Changes to a nanobody designed against clostridial HPr

The target was the phosphocarrier protein HPr from Clostridia: MVSEKVIVLNPTGLHARPAAQLIKTAAQFKSHIIISKDNQQGSAKSLIALLGLGIRQGTEITVMAEGPDEEDALSSLIELIRSGFGELKSY

The starting binder was a nanobody (VHH) of 115 residues: QVQLQESGGGLVQPGGSLRLSCAASGSGAHLYVFGWYRQPPGKQREWVATIFSRGSTNYADSVKGRFAISRDNAKNTVYLQMNDLKPEDTAVYYCNAQRDTYNSWGQGTQVTVSS

In silico complex, binder last:
Amino acid sequence: MVSEKVIVLNPTGLHARPAAQLIKTAAQFKSHIIISKDNQQGSAKSLIALLGLGIRQGTEITVMAEGPDEEDALSSLIELIRSGFGELKSY
Amino acid sequence: QVQLQESGGGLVQPGGSLRLSCAASGSGAHLYVFGWYRQPPGKQREWVATIFSRGSTNYADSVKGRFAISRDNAKNTVYLQMNDLKPEDTAVYYCNAQRDTYNSWGQGTQVTVSS
């Protein structure tokens, strides 16, 4: 199992379109991928679980991956989250 | 899909211990990530502990050092050993199983910590 903490930087957090992007990326991997926030956890492959976490801009989360492609899964999701889902200004 | 049945809840005094069990039925139960959640009276359900299919564990800060999650894949059963119980641990405890998009919950078992 590998894990990394990351701060969600984009204005809408992990709602609607960012949540859909995260799930699409997570679904490409065989590993289990769990998002942890405070006293809540949910699968990064489940829209209902992910939206239920209520992750907003500025929230620190932990991404955890366990499986045959765990390092690639973690790296890809951390990069996606840090990119801001196309919502960050590039000026 | 798996079906989950919790057991082992009850009334216990502060400082006591309980062991919760979650029996999983259905094909491929050993491939699931299991977790324990709890819902204290009048509060939202909160995460307690997770055990991955390969045995890695993760705990909420409020229970670290007191609770231990484990699994027995031969019996398709997940356990929560709860030690040094406090009144704040009073809740309905739920077992959860996840795999890809699948997500299953048990019906819950009541734990009451009171003198």
């Amino acid at each position: 199992m590998v894990s990394e903490k990351v701060i969600v930087l984009n204005p809408t957090g992990l709602h609607a379109r960012p949540a859909a992007q995260l799930i699409k990326t997570a679904a490409q991997f065989k590993s289990h991928i769990i998002i942890s926030k405070d006293n809540q956890q949910g699968s990064a492959k489940s829209l209902i679980a992910l939206l239920g976490l209520g992750i907003r801009q500025g929230t620190e989360i932990t991404v955890m991956a366990e499986g045959p492609d765990e390092e690639d899964a973690l790296s890809s999701l951390i990069e996606l989250i840090r990119s801001g889902f196309g919502e960050l200004k590039s000026y | 899909q798996v079906q989950l049945q919790e057991s082992g809840g009850g009334l216990v005094q502060p400082g006591g211990s309980l062991r919760l069990s979650c029996a999983a039925s259905g094909s491929g139960a050993h491939l699931y990530v299991f977790g324990w959640y709890r819902q204290p009276p009048g509060k939202q359900r909160e995460w307690v502990a997770t055990i991955f299919s390969r045995g890695s564990t993760n705990y909420a800060d409020s229970v670290k050092g007191r609770f231990a999650i484990s699994r027995d894949n031969a019996k398709n059963t997940v356990y929560l050993q709860m030690n040094d119980l406090k009144p704040e641990d009073t809740a309905v405890y739920y077992c959860n199983a996840q795999r890809d998009t699948y997500n299953s919950w048990g019906q819950g078992t009541q734990v009451t910590v009171s003198s």

The site covered target strand residues H32, I34, Q40, Q41, S43, M64 and E66, along with loop residues including M1, N39, K45 and G67. The binder's CDR1 lay against H32, its CDR2 reached across to E66, its CDR3 met S43 and K45, and its framework ran along N39 to Q41. Numbering is sequential along each chain and follows no antibody scheme. All structures and binding outcomes here were predicted by a model, and none was measured.

The first design carried D100W in CDR3, where the aspartate had formed a salt bridge with target K45. It ranked far worse than the start, which remained the current lead. The model could not place this variant reliably. The likely cause was the loss of a charge pair, perhaps compounded by fitting a bulky ring into a polar spot.

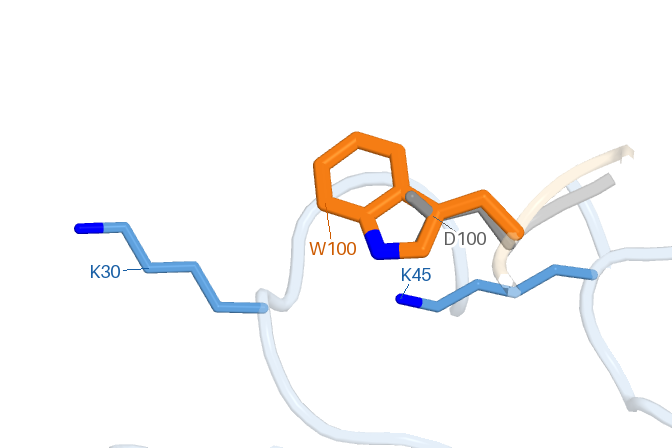
D100W laid onto the earlier design's pose, with the old side chain gray, the new one orange, and target K30 and K45 blue. Each close-up shows one of several predicted models, with close polar atoms joined by dashes; a bond that most other predictions lack is treated as absent in the text.

F52A+S56K changed CDR2. Binder F52 had rested against target M1, H32, I34, M64 and E66, and binder S56 against M1. The pair was predicted to be severely damaging, and no dependable binding geometry emerged. Alanine would remove most of a broad packing surface, while lysine would add length and charge, so either could have been responsible.

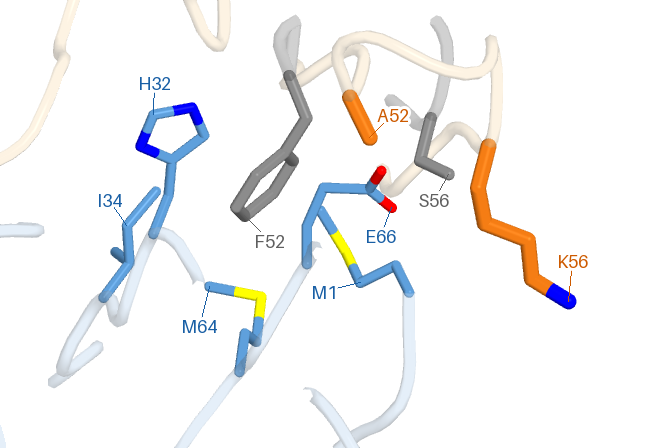
F52A+S56K with target M1, H32, I34, M64 and E66.

S56R replaced only the CDR2 serine next to target M1. This design was far inferior by the score, and its position on the target was uncertain. Although the acidic target E66 lay nearby, a positive charge brought no benefit, possibly because the site had room only for a small side chain.

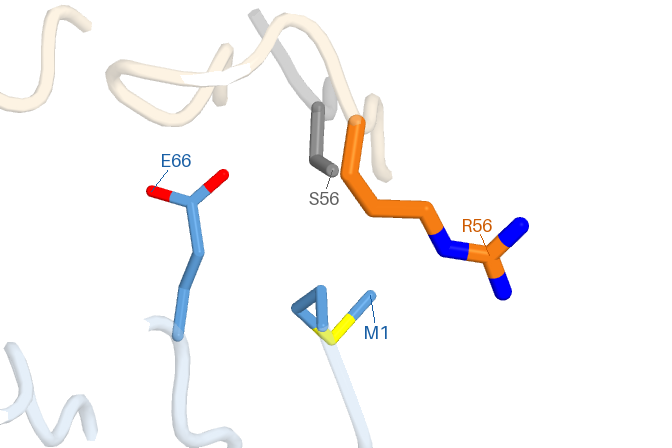
S56R beside target M1 and E66.

F52T+T101D altered the CDR2 ring that covered target M1, H32, I34, M64 and E66, along with a CDR3 threonine that grazed target K45. It ranked far worse than the current lead and yielded no trustworthy complex. Threonine probably could not cover the surface that phenylalanine had, though the effect of T101D was not separated out.

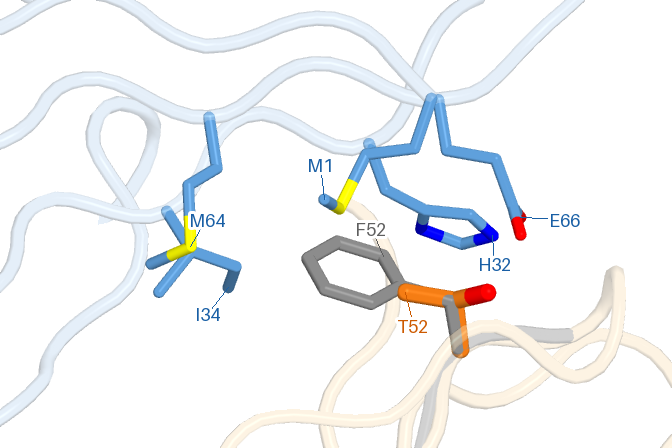
F52T laid onto the earlier design's pose, among target M1, H32, I34, M64 and E66.

D100N exchanged the CDR3 partner of target K45 for its neutral amide. The change was predicted to be damaging, and the binder had no well-defined placement. Because asparagine keeps nearly the size and shape of aspartate, the result suggested that the negative charge itself mattered.

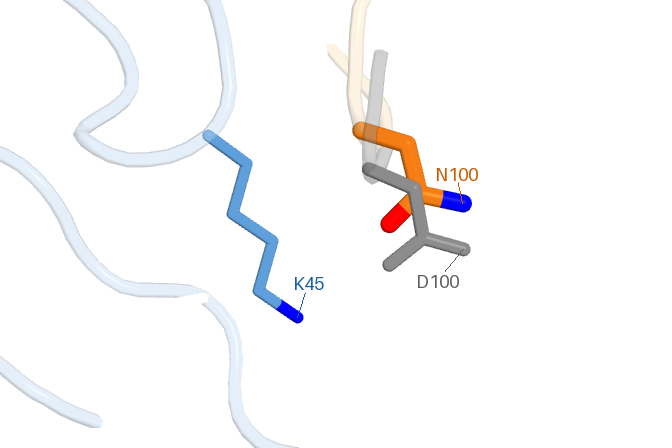
D100N beside target K45.

R54Y+G55W put aromatic residues into CDR2. Binder R54 had hydrogen-bonded through its backbone to target E66 and leaned on E66 and G67, while binder G55 had only brushed E66. By the score the design was far inferior, with no reliable arrangement of the two proteins. The rings may have crowded the loop, or the turn may have needed the flexibility of glycine.

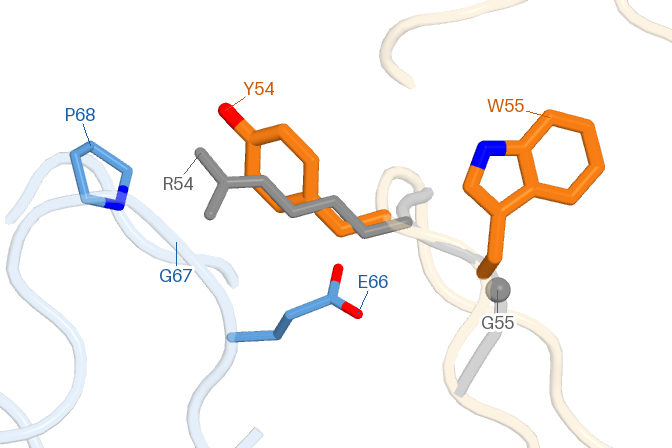
R54Y+G55W with target E66, G67 and P68.

L31D changed a CDR1 leucine whose backbone hydrogen-bonded to target H32. It ranked better than the start and became the current lead. D31 made the same backbone bond, so the contacts did not explain the gain. An acidic side chain may have suited a partly exposed position near a histidine better than a greasy one.

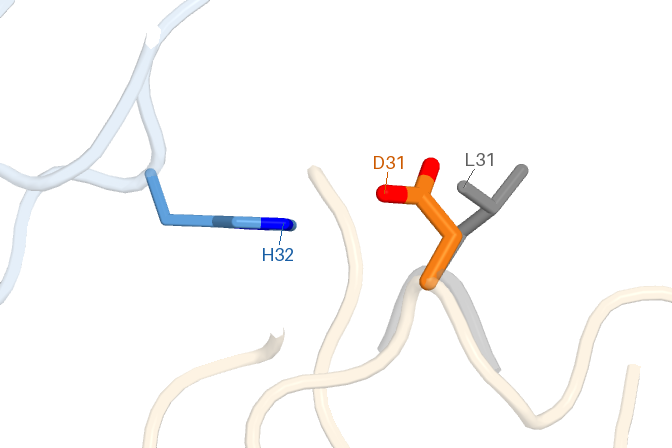
L31D beside target H32.

On that background came D31E+Q98E. Binder D31 had held the backbone bond to target H32, and Q98 in CDR3 had hydrogen-bonded to the backbone of target S43. The design was inferior by the score and was set aside. E31 kept its bond, but E98 only skimmed target H32, I34, G42 and S43, and binder N58 lost its hydrogen bond to target Q41. Glutamate may have left a charge without a partner at position 98, though this design alone could not assign the cost.

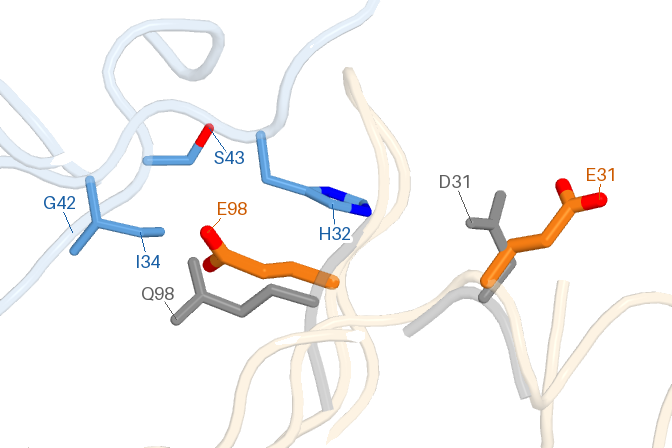
D31E+Q98E with target H32, I34, G42 and S43.

Q98N shortened the same CDR3 glutamine that reached the backbone of target S43. The change was predicted to be advantageous and was carried forward with L31D. N98 gave up the hydrogen bond and made only faint contact with target I34 and S43, which did not account for the improvement. Perhaps a shorter neutral amide fitted more easily between the two surfaces.

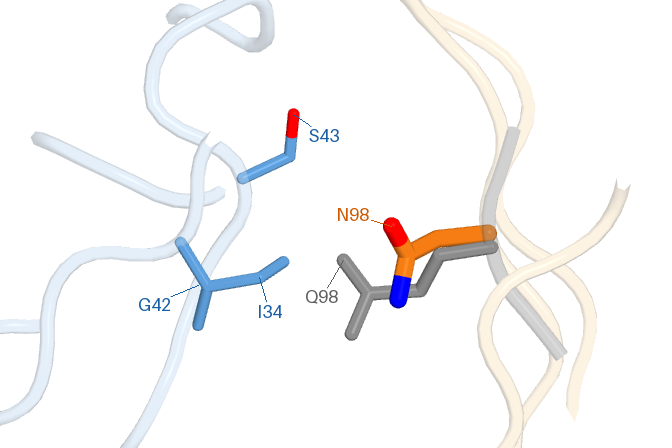
Q98N near target I34, G42 and S43.

V33P replaced a CDR1 valine that sat against target H32. It ranked far worse than the current lead, and the model settled on no convincing complex. Proline removes a backbone hydrogen-bond donor and restricts the chain, so it may have distorted the segment facing H32.

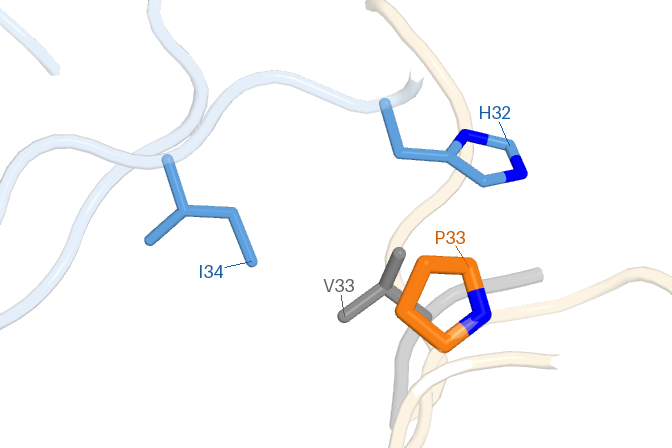
V33P near target H32 and I34.

D31E was then made alone, lengthening the CDR1 acid whose backbone bonded to target H32. It was predicted to be tolerated, ranking about level with the current lead, which kept D31. The backbone bond persisted. The length of the acid seemed to matter little, which pointed to Q98E as the likelier liability in D31E+Q98E.

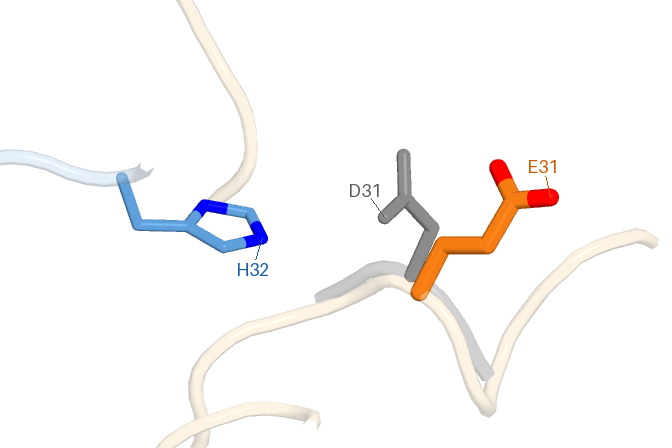
D31E beside target H32.

R99K+Y102L changed CDR3, where R99 had lain against target H32 and Y102 had made no lasting contact with the target. Superior by the score, this design became the current lead. K99 still met H32, L102 still had no consistent partner, and binder D100 lost a backbone hydrogen bond to target S43. The contacts offered no explanation for the gain, and neither change could be credited separately.

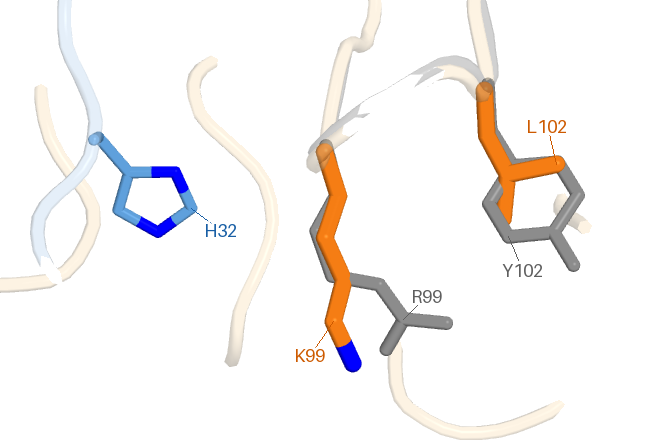
R99K+Y102L with target H32.

F52H+S53K returned to CDR2. In the current lead, F52 covered target M1, H32, I34 and E66, and the backbone of S53 bonded to E66. The pair was predicted to be highly damaging and left the binding mode unresolved. A smaller, more polar ring may have suited M1 and I34 poorly, or lysine may have disturbed the loop around E66.

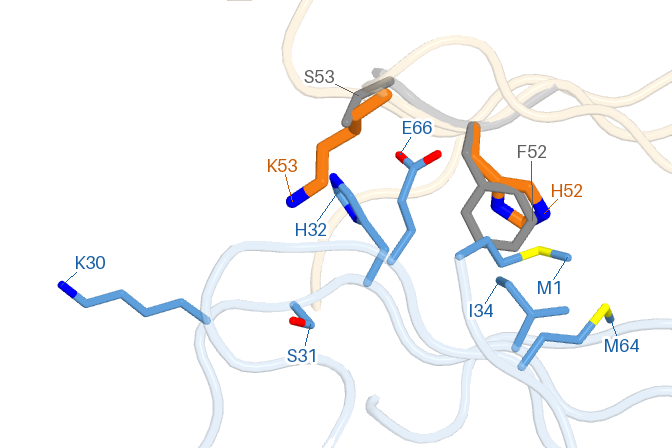
F52H+S53K laid onto the earlier design's pose, with target residues including M1, H32, I34, M64 and E66.

The next design was D31N+S56R. Binder D31 had its backbone bond to target H32, while S56 touched target M1 and by now bonded to target E66 through both backbone and side chain. The design ranked far worse. N31 kept its bond and R56 still met M1, but position 56 lost its bonds to E66. New contacts from binder A60 and D61 to target N39 did not compensate. Given its earlier result alone, S56R was the likely main cause, although removing the charge at 31 may have contributed.

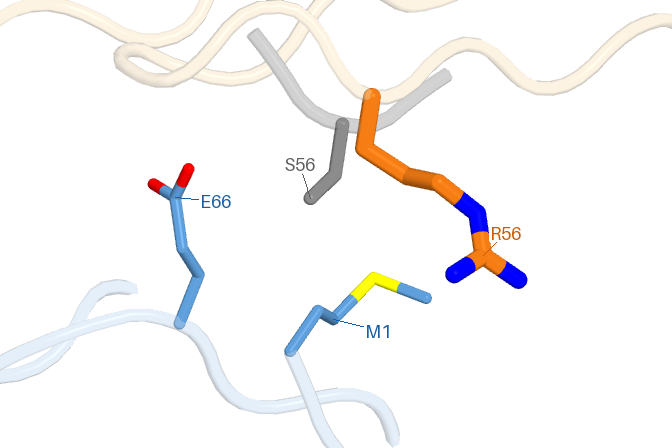
S56R with target M1 and E66.

T101Y+N103E changed a CDR3 threonine in light contact with target K45 and an asparagine with no stable target partner. The pair was predicted to be advantageous, and both changes entered the current lead. Y101 only brushed target K45 and S46, and E103 found no regular contact. Binder D100, however, regained its backbone bond to target S43 and now also nestled against K45. The benefit may therefore have been indirect, with one or both changes helping to seat D100.

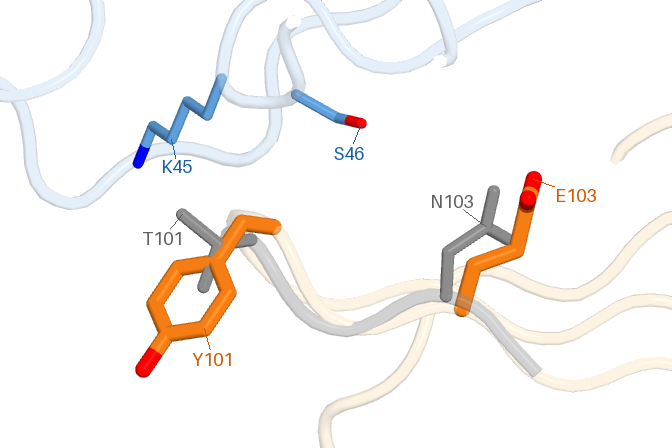
T101Y+N103E with target K45 and S46.

S56M replaced the CDR2 serine that touched target M1 and hydrogen-bonded to target E66. It was far inferior by the score and could not be placed with any certainty. Since methionine is uncharged, positive charge was unlikely to be the whole problem with arginine and lysine here. All three are long and lack the serine hydroxyl, consistent with a need for a small hydrogen-bonding residue.

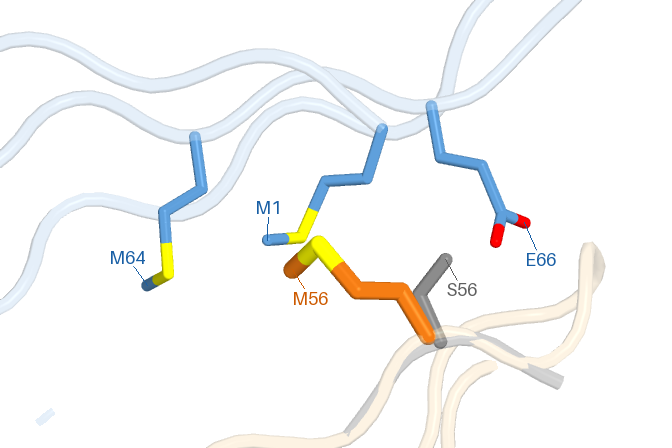
S56M laid onto the earlier design's pose, near target M1, M64 and E66.

D31E+N98L altered the CDR1 residue bonded to target H32 and the CDR3 amide that lightly touched target H32, I34 and S43. It ranked worse than the current lead. Both positions kept their contacts and binder Y101 settled against target S46, but binder N58 lost its bond to target Q41 and binder K99 its packing with H32. With D31E tolerated earlier, leucine was the more probable cause, perhaps because its nonpolar bulk shifted neighbouring contacts.

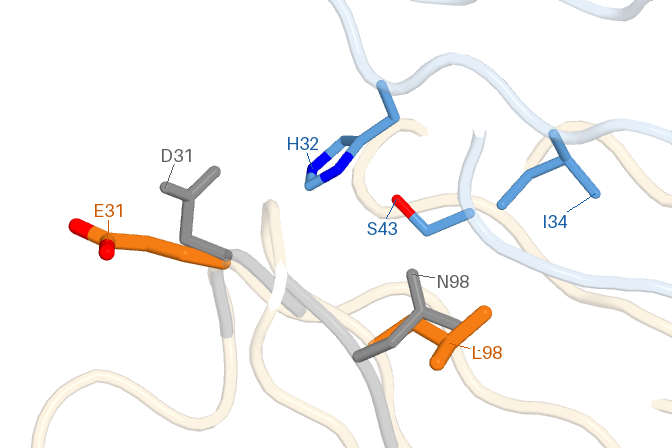
D31E+N98L with target H32, I34 and S43.

D31F put an aromatic ring in place of the CDR1 aspartate whose backbone bonded to target H32. The change was predicted to be strongly damaging. The bond survived and binder R54 even gained contact with target P68, so the contacts did not reveal the cause. The result did fit the earlier preference for an acid over leucine at this position.

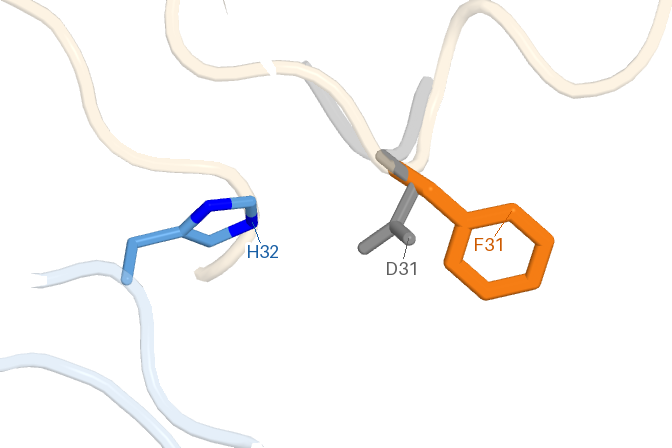
D31F beside target H32.

F52K exchanged the CDR2 ring lying across target M1, H32, I34 and E66 for a flexible, charged chain. It ranked far worse, leaving the current lead in place, and gave no credible docked structure. Any attraction to E66 apparently could not make up for the lost aromatic packing.

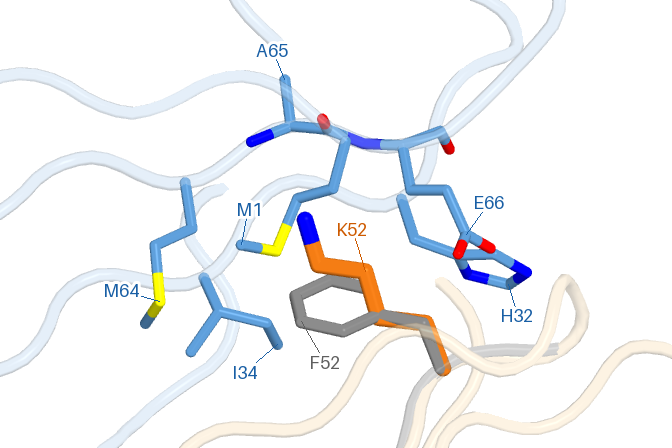
F52K laid onto the earlier design's pose, with target residues including M1, H32, I34, M64 and E66.

The best design overall carried L31D+Q98N+R99K+T101Y+Y102L+N103E. It ranked far better than the start, and its interface was predicted with confidence. Its sequence was: QVQLQESGGGLVQPGGSLRLSCAASGSGAHDYVFGWYRQPPGKQREWVATIFSRGSTNYADSVKGRFAISRDNAKNTVYLQMNDLKPEDTAVYYCNANKDYLESWGQGTQVTVSS

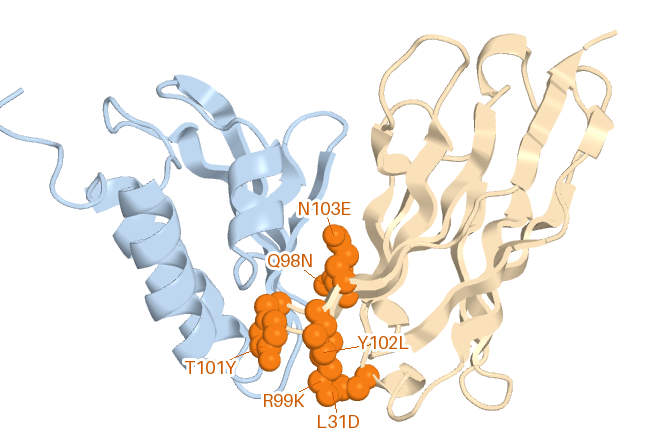
The whole final complex, with the target pale blue, the binder pale orange, and side chains that differ from the start as orange spheres.

The predictions favored a binder that kept its CDR2 intact. That meant phenylalanine at 52 across target M1, H32, I34 and E66, the backbones of 53 and 54 bonded to E66, and a small serine at 56 bonding to the same glutamate. They also favored a negative charge at binder 100 opposite target K45, and valine over proline at 33 against target H32. Binder Y37, R45, E46, W47, T50 and N58 held the target stretch from N39 to Q41 in the model, but were never varied.

The predicted gains came from around this core: an acid at 31, a short neutral amide at 98, and the CDR3 pairs K99 with L102 and Y101 with E103, whose members were not tested singly. On these predictions, the things to avoid are hydrophobic residues at 31, small or polar replacements at 52, long side chains at 56 and loss of the charge at 100. The same probably goes for glutamate or leucine at 98 and for bulky rings placed together at 54 and 55.